# Fitting a nanobody to a GntR family regulator

We began with a nanobody modelled against a largely helical patch of its target, a GntR family transcriptional regulator from Amycolatopsis.

The starting nanobody: QVQLQESGGGLVQAGGSLRLSCAASGRTSGISLMGWYRQAPGKERELVATITSDGMIIYADSVRGRFTIARDNAKNTVYLQMNSLNPEDTAVYYCNARRVPPGSPDYEDYWGQGTQVTVSS

The target: MTEDRRTPQYLYRTVFEQFKARIGSGELPPNTPLPAERRLAAELGVALGTLRHATQLLRDEGLVVTVPSKGTFIRDPRARATGGAGP

Backbone model:
Amino acid sequence: MTEDRRTPQYLYRTVFEQFKARIGSGELPPNTPLPAERRLAAELGVALGTLRHATQLLRDEGLVVTVPSKGTFIRDPRARATGGAGP
Amino acid sequence: QVQLQESGGGLVQAGGSLRLSCAASGRTSGISLMGWYRQAPGKERELVATITSDGMIIYADSVRGRFTIARDNAKNTVYLQMNSLNPEDTAVYYCNARRVPPGSPDYEDYWGQGTQVTVSS
């Protein structure tokens, strides 16, 4: 496997690292909503599956939170974990 | 309706540097993404680097640390600084601009004519 097509298998990490850096620097402040996944994938020029993988990594690290029916938001590090749709 | 003009390609020795420029003209409002792709003979076109209007950058793994993309939104121009070039970087480099209409995942891609970069050993 020497094909340059291995680039797609690394794109999700690149996207993840870029968002993580922007969150850490404050460029993406807490409670900022992310665009819907299809739109964000188009804006970044990546496949939808690539974007979904990257956002799952962001959720796994507690950097974003997905609220059902509302979308995905930059998590406020001072807030309690929401665990989803609960009050 | 968007025209892209690349410049800066050429012949360079391995280890050298080149800087590519690409200026967009025409109906440039709404361009959200600009970037560079490349295609070597016998290979598929591959992403090199992209940058959004708000500054989010993606690099292909093969160029990370060697190439730097920058964008001047006022001039609708994107730049690619290519350092530590090696023969595997030899390709036609294409500028890309993408418009993404508000509220839609649909998009329009525009491409330049391409500029040849040749890295000799």
């Amino acid at each position: 496997m020497t094909e340059d097509r291995r680039t797609p298998q690394y794109l999700y990490r690149t996207v993840f690292e870029q968002f993580k850096a922007r969150i850490g620097s404050g460029e993406l402040p807490p409670n900022t909503p992310l665009p819907a996944e299809r739109r964000l994938a188009a804006e970044l020029g990546v496949a939808l599956g690539t974007l979904r993988h990257a956002t799952q990594l962001l959720r796994d690290e507690g950097l974003v939170v997905t609220v059902p029916s509302k979308g995905t938001f930059i998590r406020d590090p001072r807030a309690r974990a929401t665990g989803g749709a609960g009050p | 309706q968007v025209q892209l003009q690349e410049s800066g390609g050429g012949l360079v020795q391995a280890g050298g540097s080149l800087r590519l420029s690409c200026a967009a003209s025409g109906r440039t409002s709404g361009i959200s993404l600009m970037g560079w792709y490349r295609q070597a003979p016998g290979k598929e076109r591959e992403l090199v680097a992209t940058i959004t209007s708000d500054g989010m950058i993606i690099y292909a793994d093969s160029v990370r640390g060697r190439f730097t993309i920058a964008r001047d939104n006022a001039k609708n121009t994107v730049y690619l600084q290519m350092n530590s070039l090696n023969p595997e970087d030899t390709a036609v480099y294409y500028c890309n601009a993408r418009r993404v209409p508000p509220g839609s995942p649909d998009y329009e891609d525009y491409w330049g004519q391409g500029t040849q970069v040749t890295v000799s050993s």

All structures were predicted, and each edit's effect was inferred from those predictions rather than measured. Numbering ran sequentially along each chain, without an antibody scheme.

The binder's CDR1 rested Leu33 against target Leu44. In CDR2, Met56 nestled among target Val15, Gln18, Phe19 and Leu44, while Asp54 formed a salt bridge with target Arg22. CDR3 lay along target Arg39, Ala42 and Glu43, and framework Arg64 hydrogen-bonded to target Thr14.

Each trial made replacements in the best binder so far, which we called the parent.

## Trial 1: D54Y and I58M

In CDR2, Asp54 had paired with target Arg22, while Ile58 skimmed target Leu11, Thr14, Val15, Leu44 and Val46. The prediction flagged D54Y with I58M as possibly neutral for affinity, and neither was kept.

Tyr54 made a backbone hydrogen bond with target Arg22 and leaned on Leu44; Met58 met target Thr14 and Val46. These contacts may have offset the lost salt bridge.

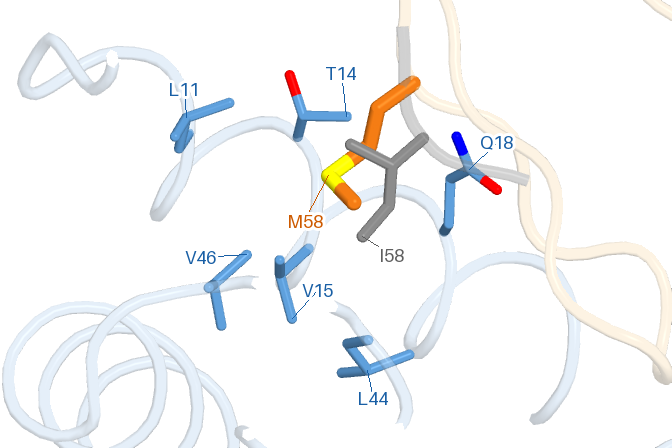
I58M beside target Thr14 and Val46, with the old side chain gray, the new one orange and target residues blue. Dashes in these pictures mark polar contacts in a single prediction; the text follows the consensus of the predictions, so the two can differ.

## Trial 2: I58Y and P105D

Ile58 had brushed the target around Val15, while CDR3's Pro105 had no lasting contact. For this mutant, predicted binding was greatly diminished, and the parent stayed.

No reliable pose emerged. Tyrosine may have been too bulky where flexible methionine had fitted, though the aspartate could also have been responsible.

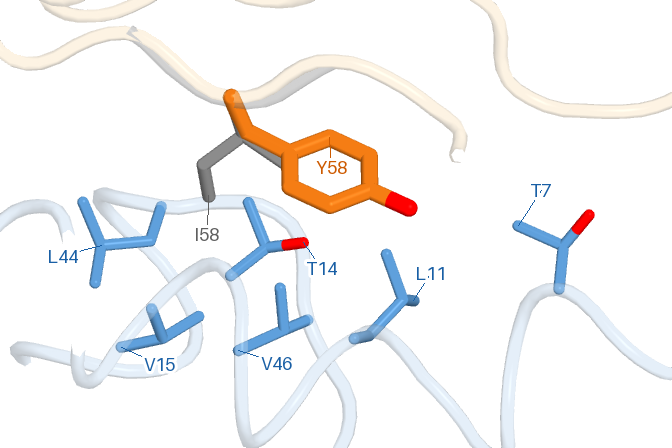
I58Y laid onto the parent's pose, near target Leu11, Thr14 and Val46.

## Trial 3: I57Y and P105S

CDR2's Ile57 had made a backbone hydrogen bond with target Gln18; Pro105 still lacked a steady partner. Carrying I57Y and P105S, the binder was expected to attach more firmly, and it became the parent.

Tyr57 kept the bond and also packed against target Gln18, which binder Met56 released. Ser105 settled against target Arg38 and Arg39. Either the broad aromatic ring or a loop freed from proline could have helped.

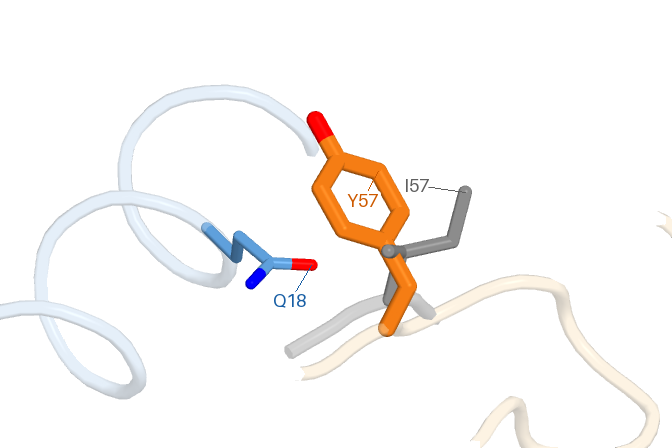
I57Y beside target Gln18.

## Trial 4: S32G and L33D

In CDR1, Ser32 had grazed target Glu43, and Leu33 had rested on target Leu44. The prediction flagged a possible large affinity loss, so both replacements were dropped.

The binder could not be placed with confidence. Aspartate near target Glu43 plausibly brought like charges together, and glycine may have loosened the loop.

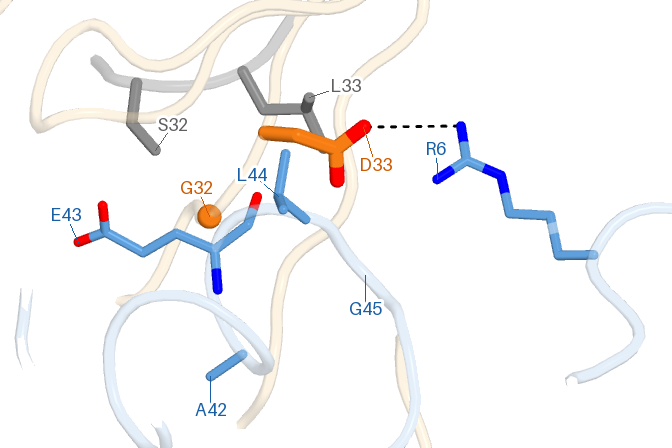
S32G and L33D near target Glu43, Leu44 and Gly45.

## Trial 5: L33E and D54Y

Leu33 had covered target Leu44, while Asp54 by now only brushed target Arg22 and Glu27. This mutant's computed binding was sharply diminished, and we kept the parent.

Its pose was uncertain. Since D54Y had been tolerated in trial 1, albeit in another background, suspicion fell on the negative charge at binder position 33.

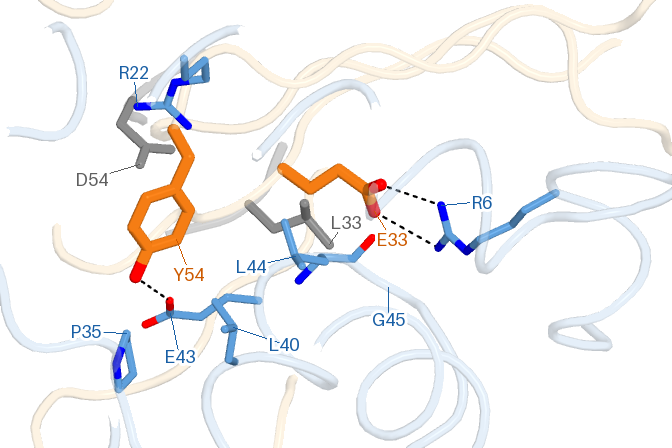
L33E and D54Y with target Arg22, Glu43 and Leu44.

## Trial 6: L33M and V100N

Leu33 had touched target Leu44, and CDR3's Val100 had lain against target Arg39, Ala42 and Glu43. With both replacements, the binder was predicted to hold less firmly, and the parent stood.

The pose shifted. Met33 met target Glu43, while Asn100 scarcely reached target Arg39 and Glu43. Binder Tyr57 traded its bond with target Gln18 for contacts with Arg22 and Glu27, and binder Met56 left target Arg22 and Leu44. Losing valine's nonpolar packing may have outweighed the new contacts.

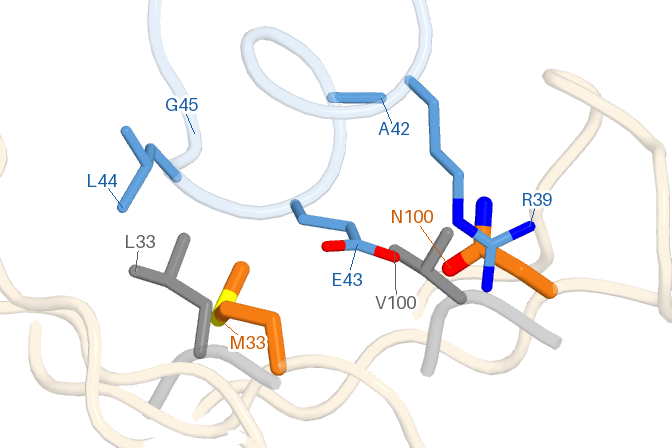
L33M and V100N along target Arg39, Glu43 and Leu44.

## Trial 7: Y57I and R98K

Tyr57 had engaged target Gln18, and CDR3's Arg98 had hydrogen-bonded to the backbone of target Ala42. The pair was flagged for a steep predicted drop in affinity and set aside.

No dependable pose resulted. Isoleucine had served in the starting design, so lysine's shorter reach and different bonding geometry may have contributed.

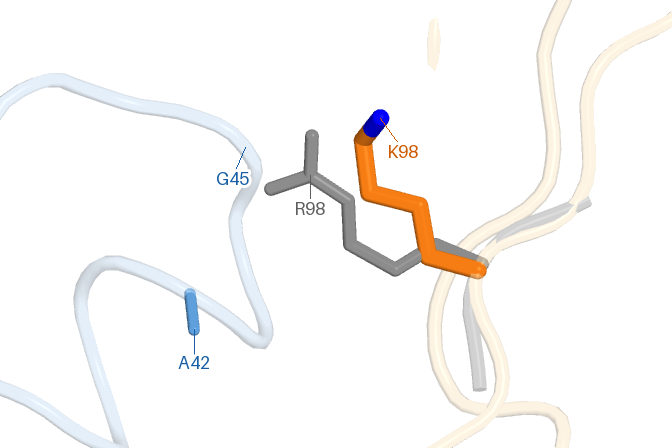
R98K laid onto the parent's pose, beside target Ala42 and Gly45.

## Trial 8: T52F and S105W

CDR2's Thr52 had sat against target Leu44, and Ser105 against target Arg38 and Arg39. The mutant's modelled binding was much diminished, and neither replacement survived.

Its placement remained unresolved. Large rings at two closely packed sites may have crowded the interface.

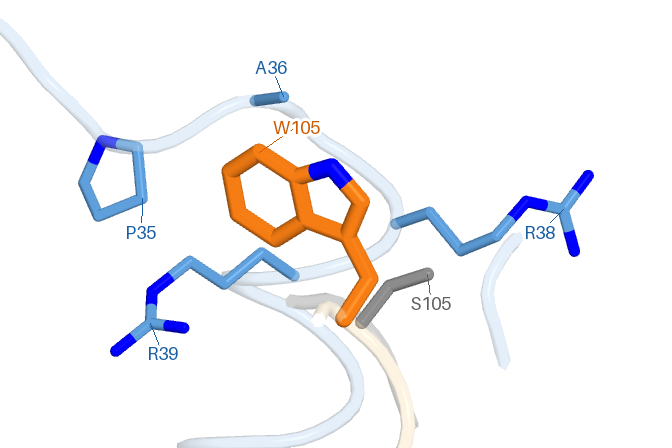
S105W overlaid on the parent's pose, near target Arg38 and Arg39.

## Trial 9: V100H and P101Y

Val100 had spanned target Arg39, Ala42 and Glu43, while Pro101 made a backbone hydrogen bond with target Arg39. Carrying these replacements, the binder was expected to attach far less firmly. The parent remained.

There was no trustworthy pose to inspect, but adjacent aromatic residues might have distorted CDR3's fit against the helix.

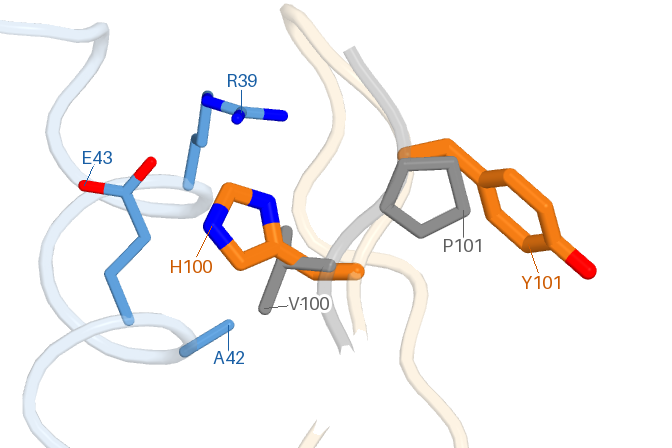
V100H and P101Y laid onto the parent's pose, by target Arg39, Ala42 and Glu43.

## Trial 10: V100Q and S105I

Val100 and Ser105 had both leaned on the target helix bearing Arg39. The prediction flagged a possible major affinity loss, and the pair was discarded.

No clear arrangement emerged. Glutamine, like asparagine and histidine, was larger and more polar than valine, suggesting that position 100 preferred compact packing, though no trial isolated it.

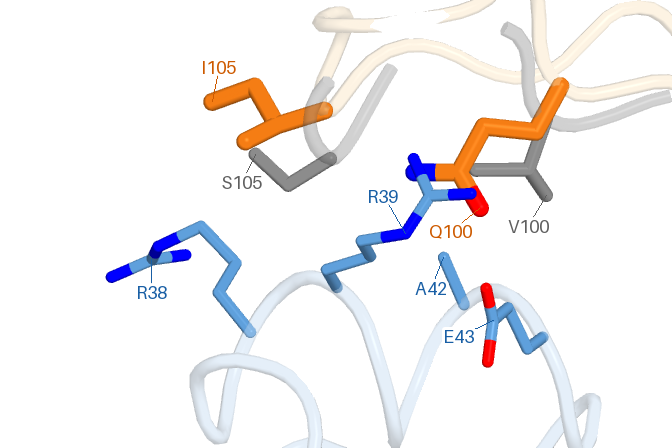
V100Q and S105I overlaid on the parent's pose, beside target Arg38, Arg39 and Ala42.

## Trial 11: L33S and T50S

Leu33 had pressed on target Leu44, which CDR2's Thr50 only grazed. For this mutant, predicted binding was greatly enhanced, and it became the parent.

The pose shifted. Ser33 packed against target Glu43 and hydrogen-bonded to its backbone, and Ser50 did likewise with target Leu44. Binder Thr52 gained target Glu43, binder Tyr57 moved its backbone bond from target Gln18 to Arg22, and binder Met56 released target Arg22 and Leu44.

Trial 6 had shown a similar rearrangement without benefit. The gain here may therefore have come from small hydroxyl side chains reaching the target's backbone while binder Val100 was retained. Neither serine could be credited alone.

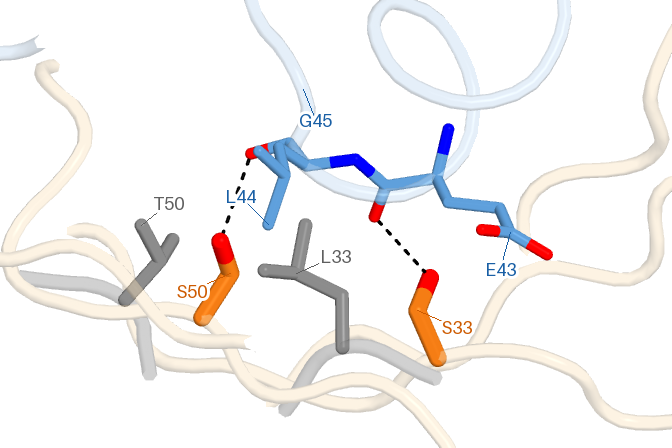
L33S and T50S beside target Glu43, Leu44 and Gly45.

## Trial 12: D54L and Y57T

Asp54 now had no stable partner, whereas Tyr57 had packed against and hydrogen-bonded with target Arg22 and Glu27. Bearing D54L and Y57T, the binder was predicted to hold far less firmly, so the parent stayed.

The pose was indeterminate. Threonine probably lacked the reach to replace tyrosine's ring and distant hydroxyl.

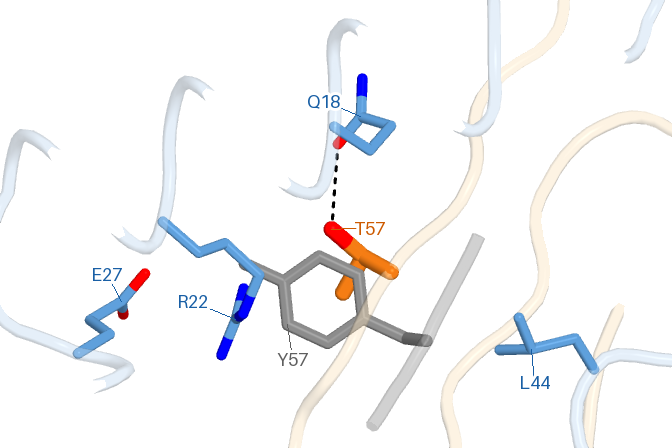
Y57T near target Gln18, Arg22 and Glu27.

## Trial 13: Y57I and P102S

Tyr57 had bridged target Arg22 and Glu27; CDR3's Pro102 had skimmed target Arg39. The pair drew a flag for a large predicted affinity loss and was not kept.

Ile57 still lay against target Arg22 but lost the hydrogen bonds and the Glu27 contact. Ser102 remained marginal, and binder Ile58 and Asp61 gained contacts with target Thr14. The missing tyrosine seemed the likelier cause.

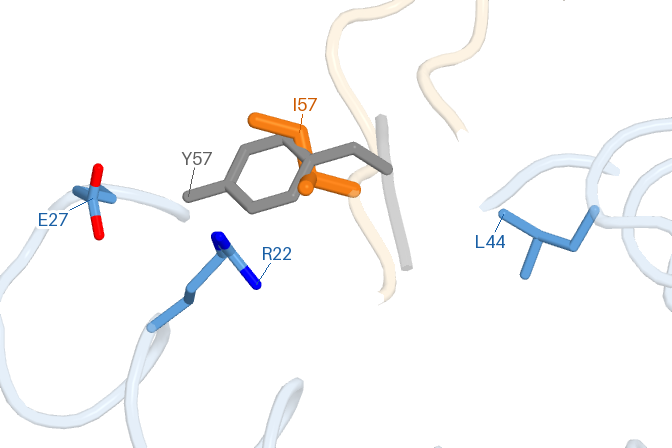
Y57I with target Arg22, Glu27 and Leu44.

## Trial 14: T52P and Y57F

Thr52 had rested on target Glu43, and Tyr57 had held target Arg22 and Glu27. The mutant's computed binding was severely diminished, leaving the parent in place.

No convincing pose appeared. Phenylalanine lacked a hydroxyl for target Glu27, but proline could equally have disrupted CDR2's backbone.

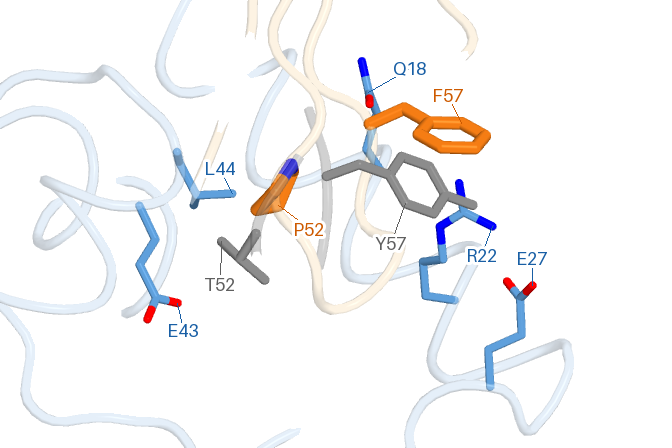
T52P and Y57F among target Arg22, Glu27 and Glu43.

## Trial 15: Y59R and R98L

CDR2's Tyr59 had made a backbone hydrogen bond with target Gln18, while Arg98 bonded to target Ala42. Carrying both replacements, the binder was expected to attach much less firmly, and we retained the parent.

Its position on the target was unclear. Leucine's side chain could not donate a hydrogen bond, which might explain part of the loss.

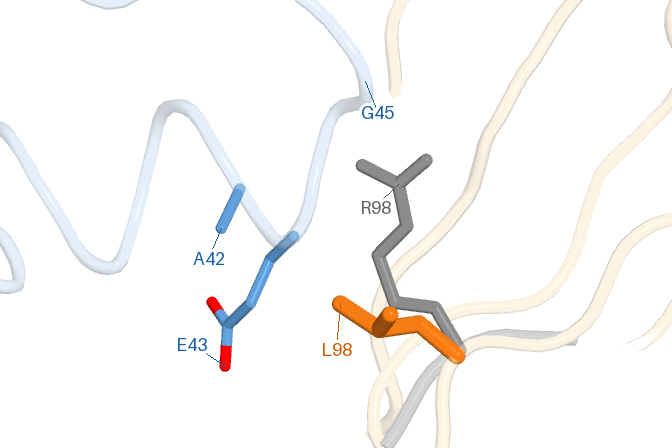
R98L laid onto the parent's pose, near target Ala42, Glu43 and Gly45.

## Trial 16: S50H and R98I

Ser50 and Arg98 had bonded to the target's backbone at Leu44 and Ala42, respectively. The prediction flagged a possible large fall in affinity, and neither replacement went forward.

His50 still touched target Leu44 but bonded to Glu43's backbone instead. Ile98 merely packed against target Ala42, which binder Val100 relinquished. Weaker CDR3 anchoring plausibly outweighed gains elsewhere, including a bond from binder Tyr37 to the backbone of target Gly45.

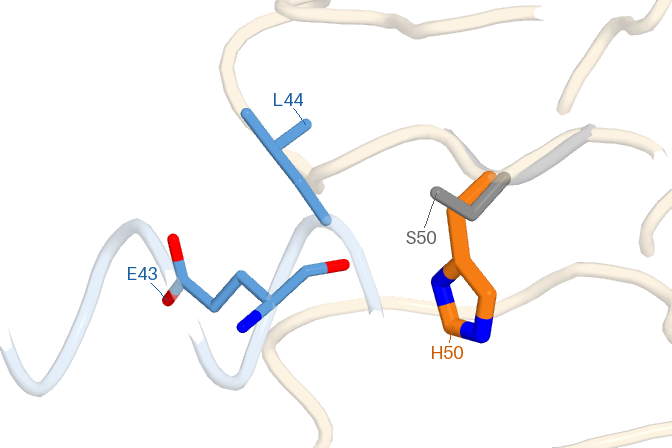
S50H beside target Glu43 and Leu44.

## Trial 17: Y57T and V100L

Tyr57 had engaged target Arg22 and Glu27; Val100 had covered target Arg39 and Ala42, with a backbone bond to the former. This mutant's predicted binding was greatly diminished, and it was dropped.

Without a credible pose, both the lost ring and leucine's extra bulk remained possible causes.

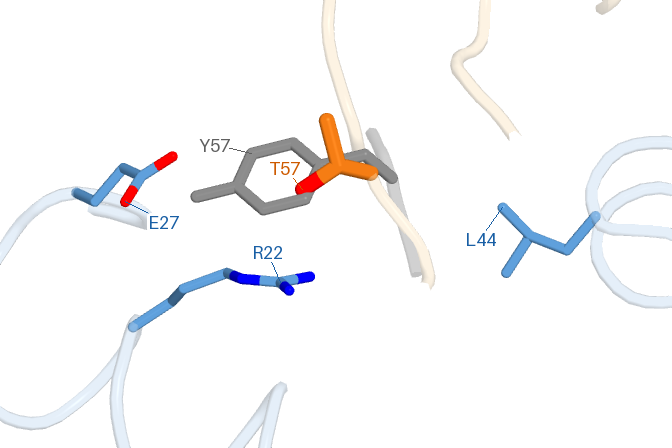
Y57T overlaid on the parent's pose, by target Arg22 and Glu27.

## Trial 18: Y57H and R98A

Tyr57 had contacted target Arg22 and Glu27, and Arg98 the backbone of target Ala42. With Y57H and R98A, the binder was predicted to attach far less firmly, so the parent stood.

The pose could not be settled. Histidine's shorter ring may have missed target Glu27, while alanine offered no side-chain hydrogen bond.

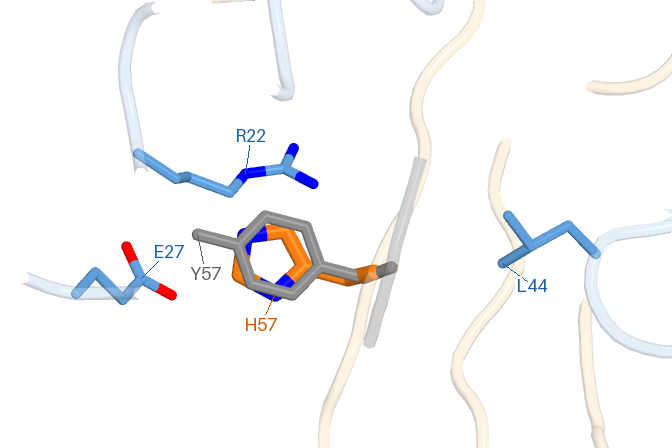
Y57H laid onto the parent's pose, near target Arg22 and Glu27.

## What this target wanted

The best design carried I57Y and P105S from trial 3, plus L33S and T50S from trial 11. Its predicted binding was far better than the start's, though its modelled interface was only moderately certain.

Its sequence: QVQLQESGGGLVQAGGSLRLSCAASGRTSGISSMGWYRQAPGKERELVASITSDGMYIYADSVRGRFTIARDNAKNTVYLQMNSLNPEDTAVYYCNARRVPPGSSDYEDYWGQGTQVTVSS

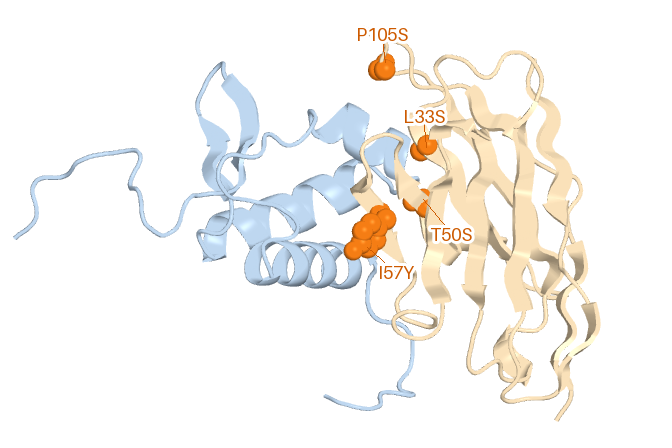
The whole final complex, with the target pale blue, the binder pale orange and side chains that differ from the start as orange spheres.

Because replacements came in pairs, preferences at single positions remained inferences. The predictions favored small hydroxyl side chains at binder positions 33 and 50, bonding to the backbone of target Glu43 and Leu44. They favored tyrosine at 57, whose ring and hydroxyl suited target Arg22 and Glu27. In CDR3, they favored arginine at 98 to reach target Ala42's backbone, and compact valine at 100 against target Arg39 and Ala42. Binder Met56, never varied, supplied nonpolar packing among target Phe19, Leu28, Pro35 and Leu40, while binder Ile58 covered target Val15 and Leu44.

The predictions argued against acidic residues at binder position 33, larger or more polar ones at 100, and giving up Tyr57 or Arg98. More tentatively, they disfavored bulky rings at binder positions 50, 52, 58 and 105.